Student: The target is coenzyme F420 hydrogenase subunit delta, with this sequence: MEYVPDYYNKDLLILGVGNPLFGDDGFGPAVAEELSCRGRVPSFSAVLDVGTGVREILFDLIISPKRPKEIVIVDALDCGREPGEVFKVRVDEVPSLKSHDFSLHLAPSLNLLQELRDNSGVRVTILAAQPEIIPEIVTAGLSEPIRKAVKETADYIEASFFKRI

The starting design is a 91-residue minibinder: GEAEFRRRYAVLREMFRQMLQSNNPAAQIVPLASELLRESRALLKEMREGGASPALQIKLERVITAAEKVHGRNEEKDREYRANGGKDPSQ

Here is the predicted structure of the unmutated complex.
Amino acid sequence: MEYVPDYYNKDLLILGVGNPLFGDDGFGPAVAEELSCRGRVPSFSAVLDVGTGVREILFDLIISPKRPKEIVIVDALDCGREPGEVFKVRVDEVPSLKSHDFSLHLAPSLNLLQELRDNSGVRVTILAAQPEIIPEIVTAGLSEPIRKAVKETADYIEASFFKRI
Amino acid sequence: GEAEFRRRYAVLREMFRQMLQSNNPAAQIVPLASELLRESRALLKEMREGGASPALQIKLERVITAAEKVHGRNEEKDREYRANGGKDPSQ
């Protein structure tokens, strides 16, 4: 009997990362929801809202007998760019980002991402959007630039990843 | 019982996760992975003798298999480091 979730049998996982209770930190989950609502996720892919639990998923992939060929991490990253700007970040570029502007979710996951890429044969892509604001208290809701970035990122994923692996 | 086995499994799983998240050099990873494997293998033996659920046994087996790869990889890196006069071998 196989004891892994069925989505680990997919060739591509889209992982929406972040906490929607804190403003633009909800970007990743919102992209996951947008892709799911569009209803065009191909059979070789799964889209997951992993919230703040991305480290557990990455570790489970490392110890799993089956792994996807590629994962796409979708997260809000404060890199000093224009709010709503969508950009790619390579895992090996993460140490060169400003420490004050680094994602709350990706810094603790860096070594797990590297383990997947370097020793588990998983291609890792990080799609980021520059947040306008991430409040320190519970304040749900995306800023206008990030709401636009959600649709832009979903369009990009469909064109660049869902077309073929 | 099953609850006790699950608690001990969770401790070992967390140790492995923390080891992977660390930036420790291979020389430090090798003894850590060796200890993790020794404890995990002992627990698996106890689980089999004590009738732990098949699902839990499989989870621990997966940790062991992954930890064996990490151990072997870092053992080779450490051996290369020592052979290179204490310099970090390129990859």
């Amino acid at each position: 009997m196989e004891y892994v979730p069925d989505y680990y049998n997919k060739d591509l996982l889209i992982l929406g990362v972040g906490n929607p209770l804190f403003g633009d930190d909800g970007f990743g989950p919102a992209v996951a929801e947008e892709l799911s609502c569009r209803g065009r996720v191909p059979s070789f892919s799964a889209v997951l809202d992993v919230g703040t639990g991305v480290r557990e998923i990455l570790f489970d992939l490392i110890i799993s007998p089956k792994r996807p060929k590629e994962i796409v991490i979708v997260d809000a990253l404060d890199c000093g760019r224009e709010p709503g700007e969508v950009f790619k970040v390579r895992v090996d570029e993460v140490p060169s980002l400003k420490s004050h502007d680094f994602s709350l979710h990706l810094a603790p996951s860096l070594n797990l991402l590297q383990e997947l890429r370097d020793n588990s044969g998983v291609r890792v892509t990080i799609l980021a959007a520059q947040p306008e604001i991430i409040p320190e208290i519970v304040t749900a809701g995306l800023s206008e630039p990030i709401r636009k970035a959600v649709k832009e990122t979903a369009d990009y994923i469909e064109a660049s990843f869902f077309k073929r692996i | 019982g099953e609850a006790e086995f699950r608690r001990r499994y969770a401790v070992l799983r967390e140790m492995f996760r923390q080891m992977l998240q660390s930036n420790n050099p291979a020389a430090q990873i090798v003894p850590l992975a060796s200890e993790l494997l020794r404890e995990s293998r002992a627990l698996l033996k106890e689980m089999r003798e004590g009738g732990a659920s098949p699902a839990l046994q499989i989870k621990l087996e997966r940790v062991i298999t992954a930890a064996e790869k990490v151990h072997g990889r870092n053992e080779e890196k450490d051996r290369e480091y020592r052979a290179n006069g204490g310099k970090d071998p390129s990859q």

What is its site on the target like?

Tutor: It is mostly helical. The target offers hydrophobic Phe59, Ile62, Ile63 and Leu112, along with positive Arg55, negative Glu56, Asp60 and Glu115, and polar Asn111 and Asn119. Every structure and outcome here comes from computation, with no laboratory measurement behind it. Each variant is compared with the parent, meaning the best design so far.

Student: What happens with Arg13 to Met, in the binder's first helix?

Tutor: Predicted affinity decreases. Arg13 lies against target Phe59 and forms a salt bridge with target Asp60. The variant cannot be placed reliably, but neutral methionine cannot supply that charge pair, which is a likely cost.

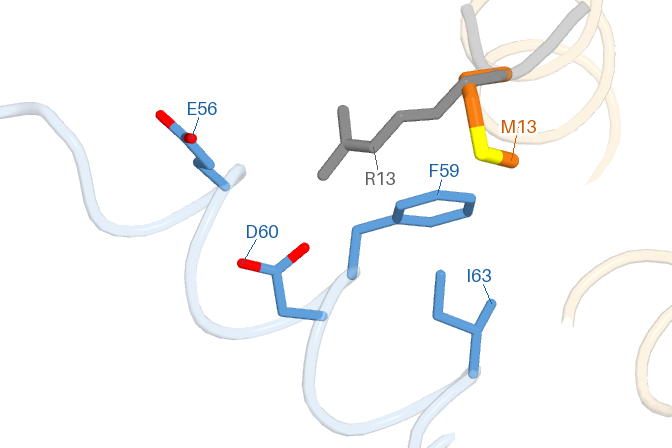
Arg13 to Met, with the old side chain in gray, the new one in orange, and target Glu56, Phe59, Asp60 and Ile63 in blue. Here and below, any dashes link polar atoms that lie close in one sampled model; some don't hold up in repeat predictions, and the text doesn't count them.

Student: And Arg13 to Phe?

Tutor: That is predicted to bind far worse, so Arg13 stays. The bound arrangement is again uncertain. Phenylalanine also lacks the charge, and its rigid ring may be harder to accommodate than flexible methionine.

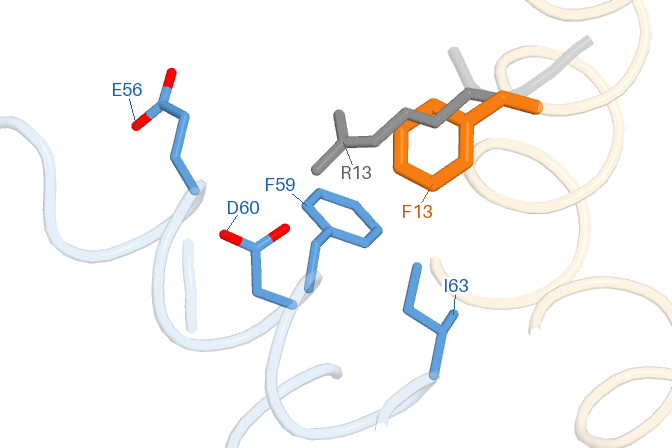
Arg13 to Phe, with target Glu56, Phe59, Asp60 and Ile63.

Student: What about Arg73 to Gln, in the binder's third helix?

Tutor: Predicted affinity decreases sharply. Arg73 pairs with target Glu115 and rests against target Asn119. No dependable complex emerges for the variant, though a shorter, uncharged side chain presumably cannot replace that salt bridge.

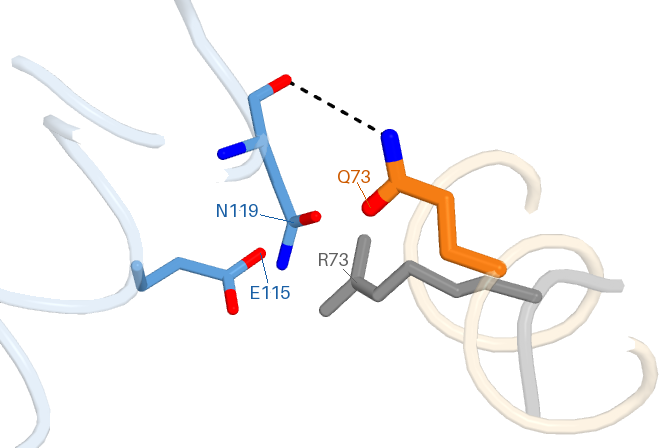
Arg73 to Gln, with target Glu115 and Asn119.

Student: How does Leu20 to Val fare, in the first helix?

Tutor: It is predicted to bind much worse. Leu20 nestles among target Phe59, Ile62 and Leu112. Where the variant sits is unclear, but valine, although hydrophobic, probably has too little reach to fill that space.

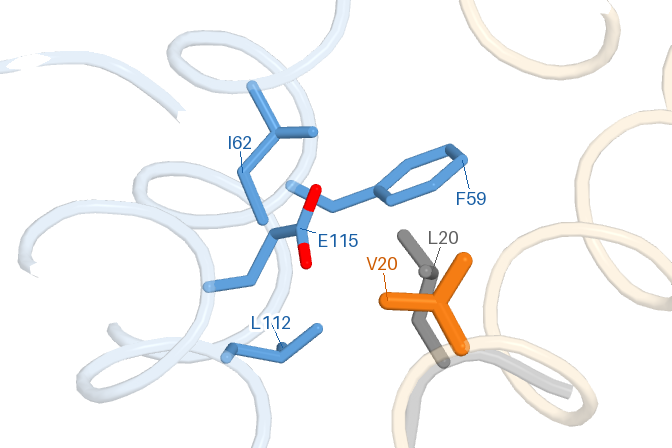
Leu20 to Val, overlaid on the parent's pose, with target Phe59, Ile62, Leu112 and Glu115.

Student: What does Pro54 to Leu do, in the third helix?

Tutor: Predicted affinity is about the same, and the parent is kept. Neither residue makes a lasting contact with the target, which may be why such different side chains are tolerated.

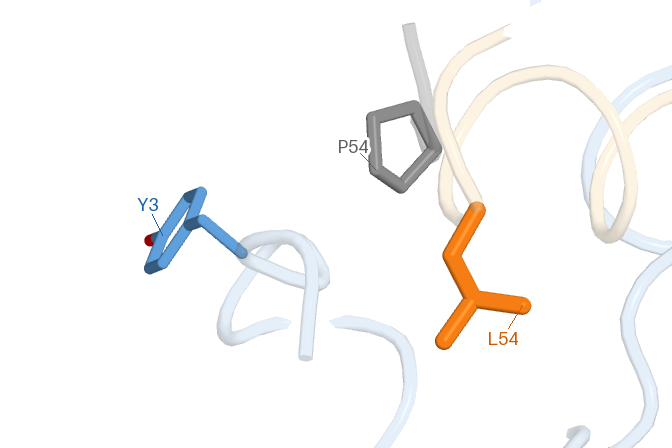
Pro54 to Leu, with target Tyr3.

Student: And Val63 to Trp, in that same helix?

Tutor: This variant is predicted to bind far worse. The binder's Val63 only grazes target Ile63, and the tryptophan version has no trustworthy placement. Lost contacts hardly explain it, but the large ring may crowd the interface or the binder's own helices.

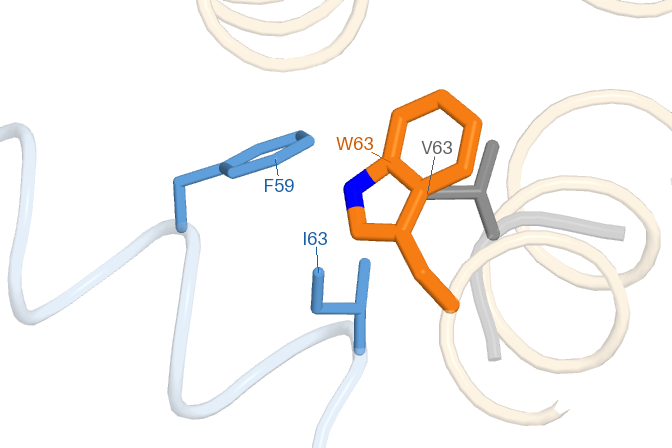
Binder Val63 to Trp, with target Phe59 and Ile63.

Student: What about Ile58 to Met, also in the third helix?

Tutor: There is little change in predicted affinity, and the edit is not kept. Ile58 just brushes target Met1, while methionine finds no consistent partner, so the position looks peripheral.

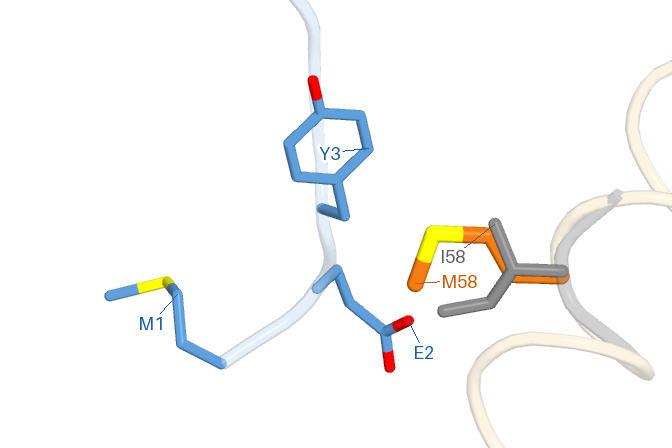
Ile58 to Met, with target Met1, Glu2 and Tyr3.

Student: What comes of Ser22 to Pro, in the loop after the first helix?

Tutor: It is predicted to bind worse. The backbone of Ser22 hydrogen-bonds to target Asn111. Proline restricts backbone geometry and has no amide hydrogen, so it may disturb that bond, although the variant's structure is too uncertain to tell.

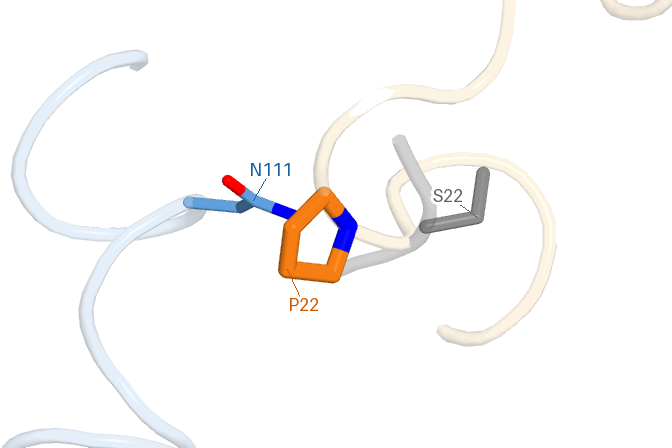
Ser22 to Pro, overlaid on the parent's pose, with target Asn111.

Student: And Gln21 to Met, at the end of the first helix?

Tutor: Predicted affinity holds roughly level, so the parent stays. Gln21 hydrogen-bonds to the backbone of target Pro108, bonds through its own backbone to target Asn111, and touches target Leu112. Methionine gives up those bonds and lies against target Arg55 and Leu112. Meanwhile, binder Leu20 gains a backbone hydrogen bond to target Asn111, and binder Lys69 and Arg73 meet target Asn119 and Asp118, respectively. The gains may offset the losses.

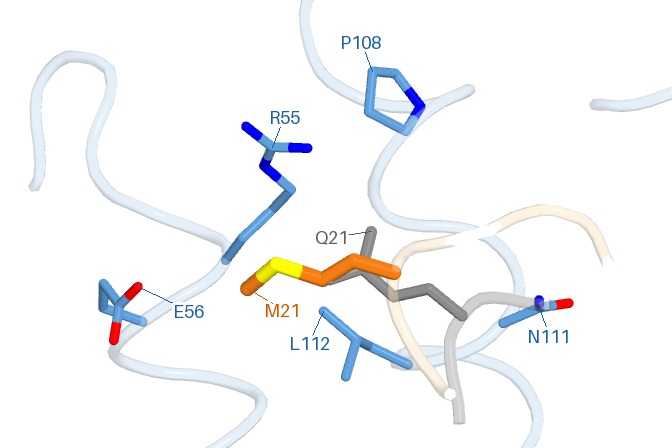
Gln21 to Met, with target Arg55, Pro108, Asn111 and Leu112.

Student: How about Leu20 to Lys?

Tutor: Predicted affinity decreases steeply, and no reliable binding arrangement appears. Lysine would bring a charge among target Phe59, Ile62 and Leu112, where shedding water is costly. Taken with valine, this suggests that the position needs both leucine's size and its hydrophobicity.

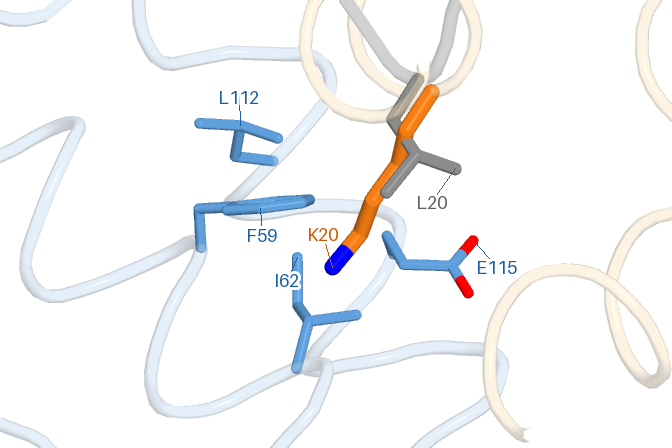
Leu20 to Lys, overlaid on the parent's pose, with target Phe59, Ile62, Leu112 and Glu115.

Student: What does Gln21 to Leu give?

Tutor: It is predicted to bind about as well as the parent, which remains the starting design. Like methionine, leucine trades glutamine's hydrogen bonds for contact with target Arg55, while still touching target Leu112. Target Asn111 gains a bond to binder Leu20's backbone but loses its bond to binder Asn23. Binder Lys69 and Val70 reach target Asn119 and Glu115, respectively. Again the exchange seems even.

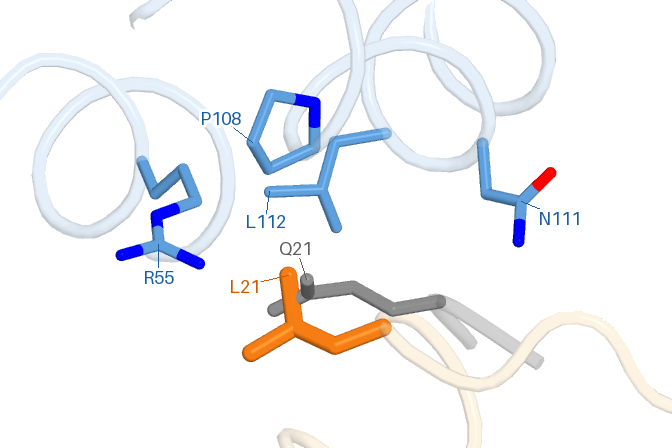
Gln21 to Leu, with target Arg55, Pro108, Asn111 and Leu112.

Student: And Arg17 to Met, in the first helix?

Tutor: Predicted affinity increases, and this variant becomes the parent. Arg17 leans on target Phe59 but holds its positive charge near target Arg55. Methionine fits against both, so it probably removes repulsion while preserving nonpolar contact.

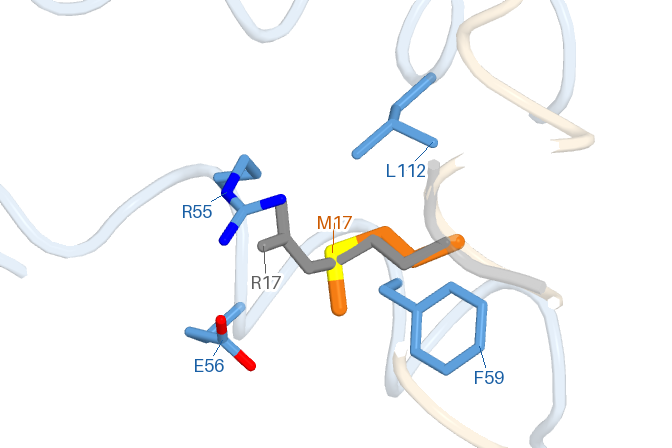
Arg17 to Met, with target Arg55, Glu56, Phe59 and Leu112.

Student: With Met17 in place, what does Arg73 to Gln do?

Tutor: The variant is predicted to bind worse. Glutamine loses arginine's contacts with target Glu115 and Asn119 and finds no stable replacement. Elsewhere, binder Arg13 swaps its salt bridge with target Asp60 for contact with target Glu56, and binder Leu20 loses touch with target Phe59 and Leu112. Binder Lys59 now pairs with target Asp60 and binder Arg62 meets target Ile63, apparently without making up the difference.

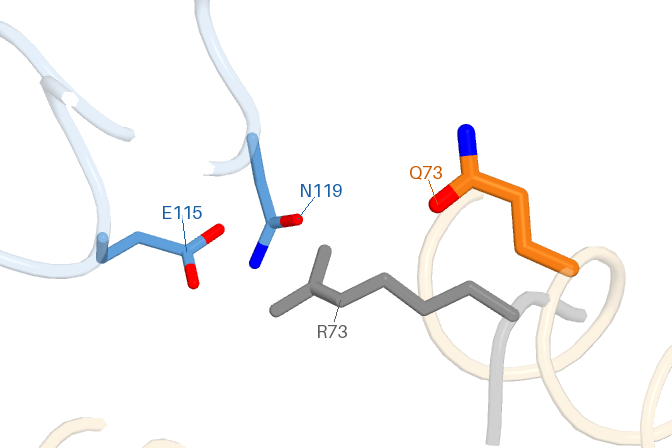
Arg73 to Gln in the Met17 parent, with target Glu115 and Asn119.

Student: What about Gln21 to Glu?

Tutor: It is predicted to bind better, so Glu21 joins Met17 in the parent. Before the edit, Gln21 hydrogen-bonds to target Arg55 and the backbone of target Pro108. Glutamate drops the Pro108 bond but lies along Arg55 and forms a salt bridge with it, keeping the contacts with target Asn111 and Leu112. Binder Met17 also reaches target Glu56. Since glutamine and glutamate are nearly the same size, the complementary charge is the likely benefit.

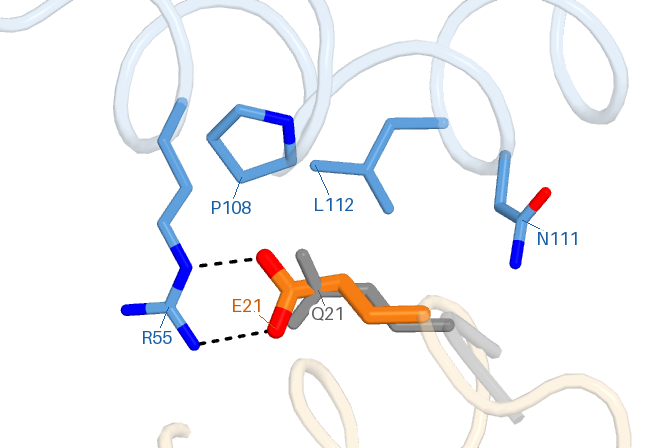
Gln21 to Glu, with target Arg55, Pro108, Asn111 and Leu112.

Student: How does Glu21 to Thr compare?

Tutor: Predicted affinity decreases greatly, and Glu21 stays. Threonine keeps the backbone bond to target Asn111 and the contact with target Leu112, but no longer engages target Arg55. Binder Glu14 loses its salt bridge to that arginine too. The other side chains tried here are longer and can reach Arg55, so threonine probably lacks length as well as charge.

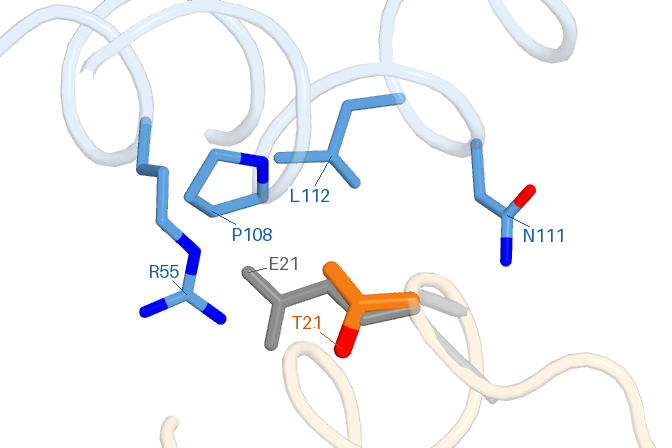
Glu21 to Thr, with target Arg55, Pro108, Asn111 and Leu112.

Student: And Arg73 to Lys?

Tutor: That variant is predicted to bind far worse. Lysine still touches target Asn119, but the salt bridge with target Glu115 disappears. Positive charge alone seems insufficient: the pairing may require arginine's longer reach and broad guanidinium group.

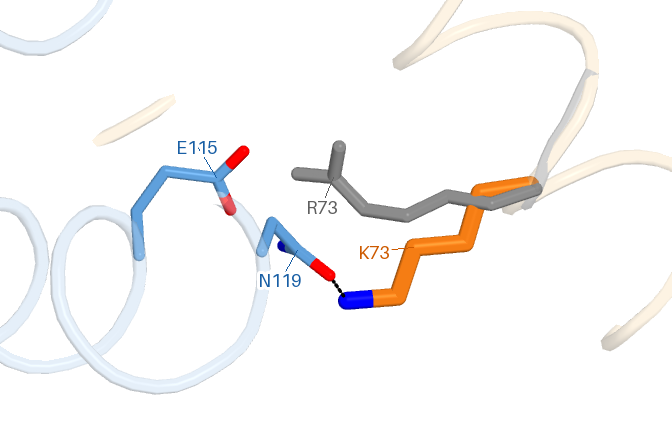
Arg73 to Lys, with target Glu115 and Asn119.

Student: What happens with Phe16 to Gly, in the first helix?

Tutor: Predicted affinity is essentially unchanged, and the parent keeps Phe16. The ring sits against target Phe59 and Ile63, whereas glycine scarcely reaches Phe59. Binder Arg13 gains a hydrogen bond to the backbone of target Glu56, but the contacts do not fully explain why losing a whole ring is tolerated.

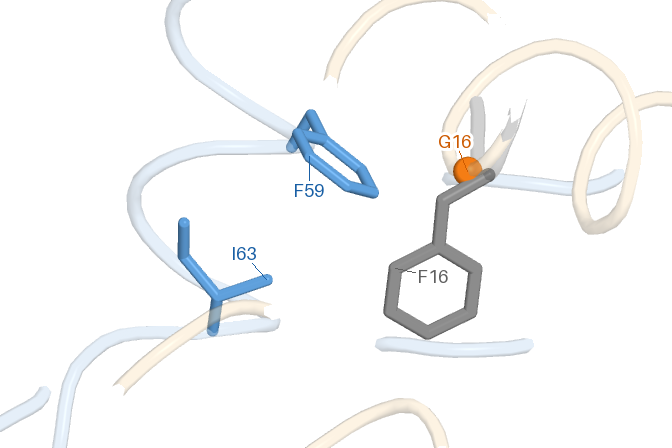
Phe16 to Gly, with target Phe59 and Ile63.

Student: What about Arg73 to Thr?

Tutor: There is a large decrease in predicted affinity. Short, neutral threonine loses the salt bridge with target Glu115 and only skims target Asn119. A new hydrogen bond from binder Lys69 to that asparagine's backbone does not appear to compensate.

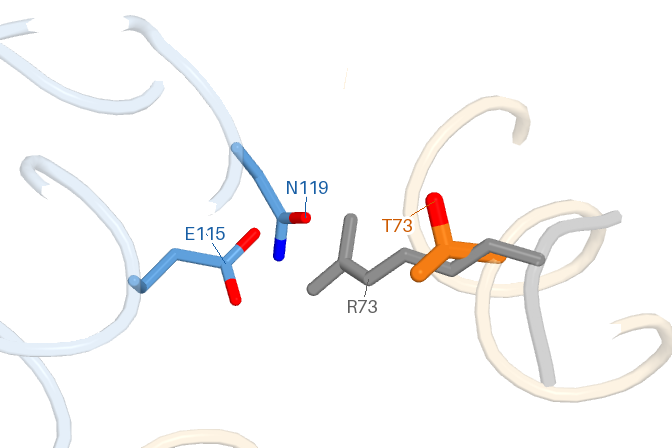
Arg73 to Thr, with target Glu115 and Asn119.

Student: Which design ranks highest overall?

Tutor: The one carrying Arg17 to Met and Gln21 to Glu. It is predicted to bind far better than the start, and its interface is modelled with confidence. Its sequence is: GEAEFRRRYAVLREMFMQMLESNNPAAQIVPLASELLRESRALLKEMREGGASPALQIKLERVITAAEKVHGRNEEKDREYRANGGKDPSQ

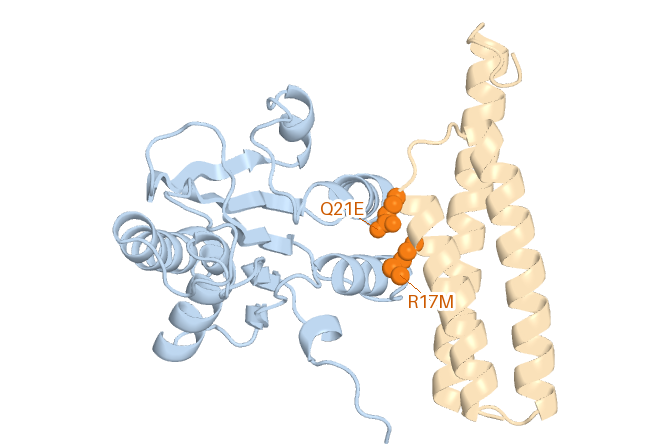
The whole final complex, with the target in pale blue, the binder in pale orange, and binder Met17 and Glu21 as orange spheres.

Student: So what does this target want from a binder?

Tutor: The predictions favor a hydrophobic center with matched charges around it. Binder Leu20 fills the space among target Phe59, Ile62 and Leu112. Binder Arg13 pairs with target Glu56 and Asp60 in the final design, and binder Arg73 pairs with target Glu115, where even lysine is a poor substitute. Near target Arg55, they favor an uncharged methionine at binder position 17 and a negative glutamate at 21, with the following loop hydrogen-bonding to target Asn111.

On the binder, they disfavor replacing Arg13 or Arg73, a smaller or charged residue at 20, a positive charge at 17, threonine at 21, proline at 22 and a bulky ring at 63. Positions 54 and 58 tolerate the edits tried, as does 16, so a side chain that touches the target does not necessarily carry the predicted affinity.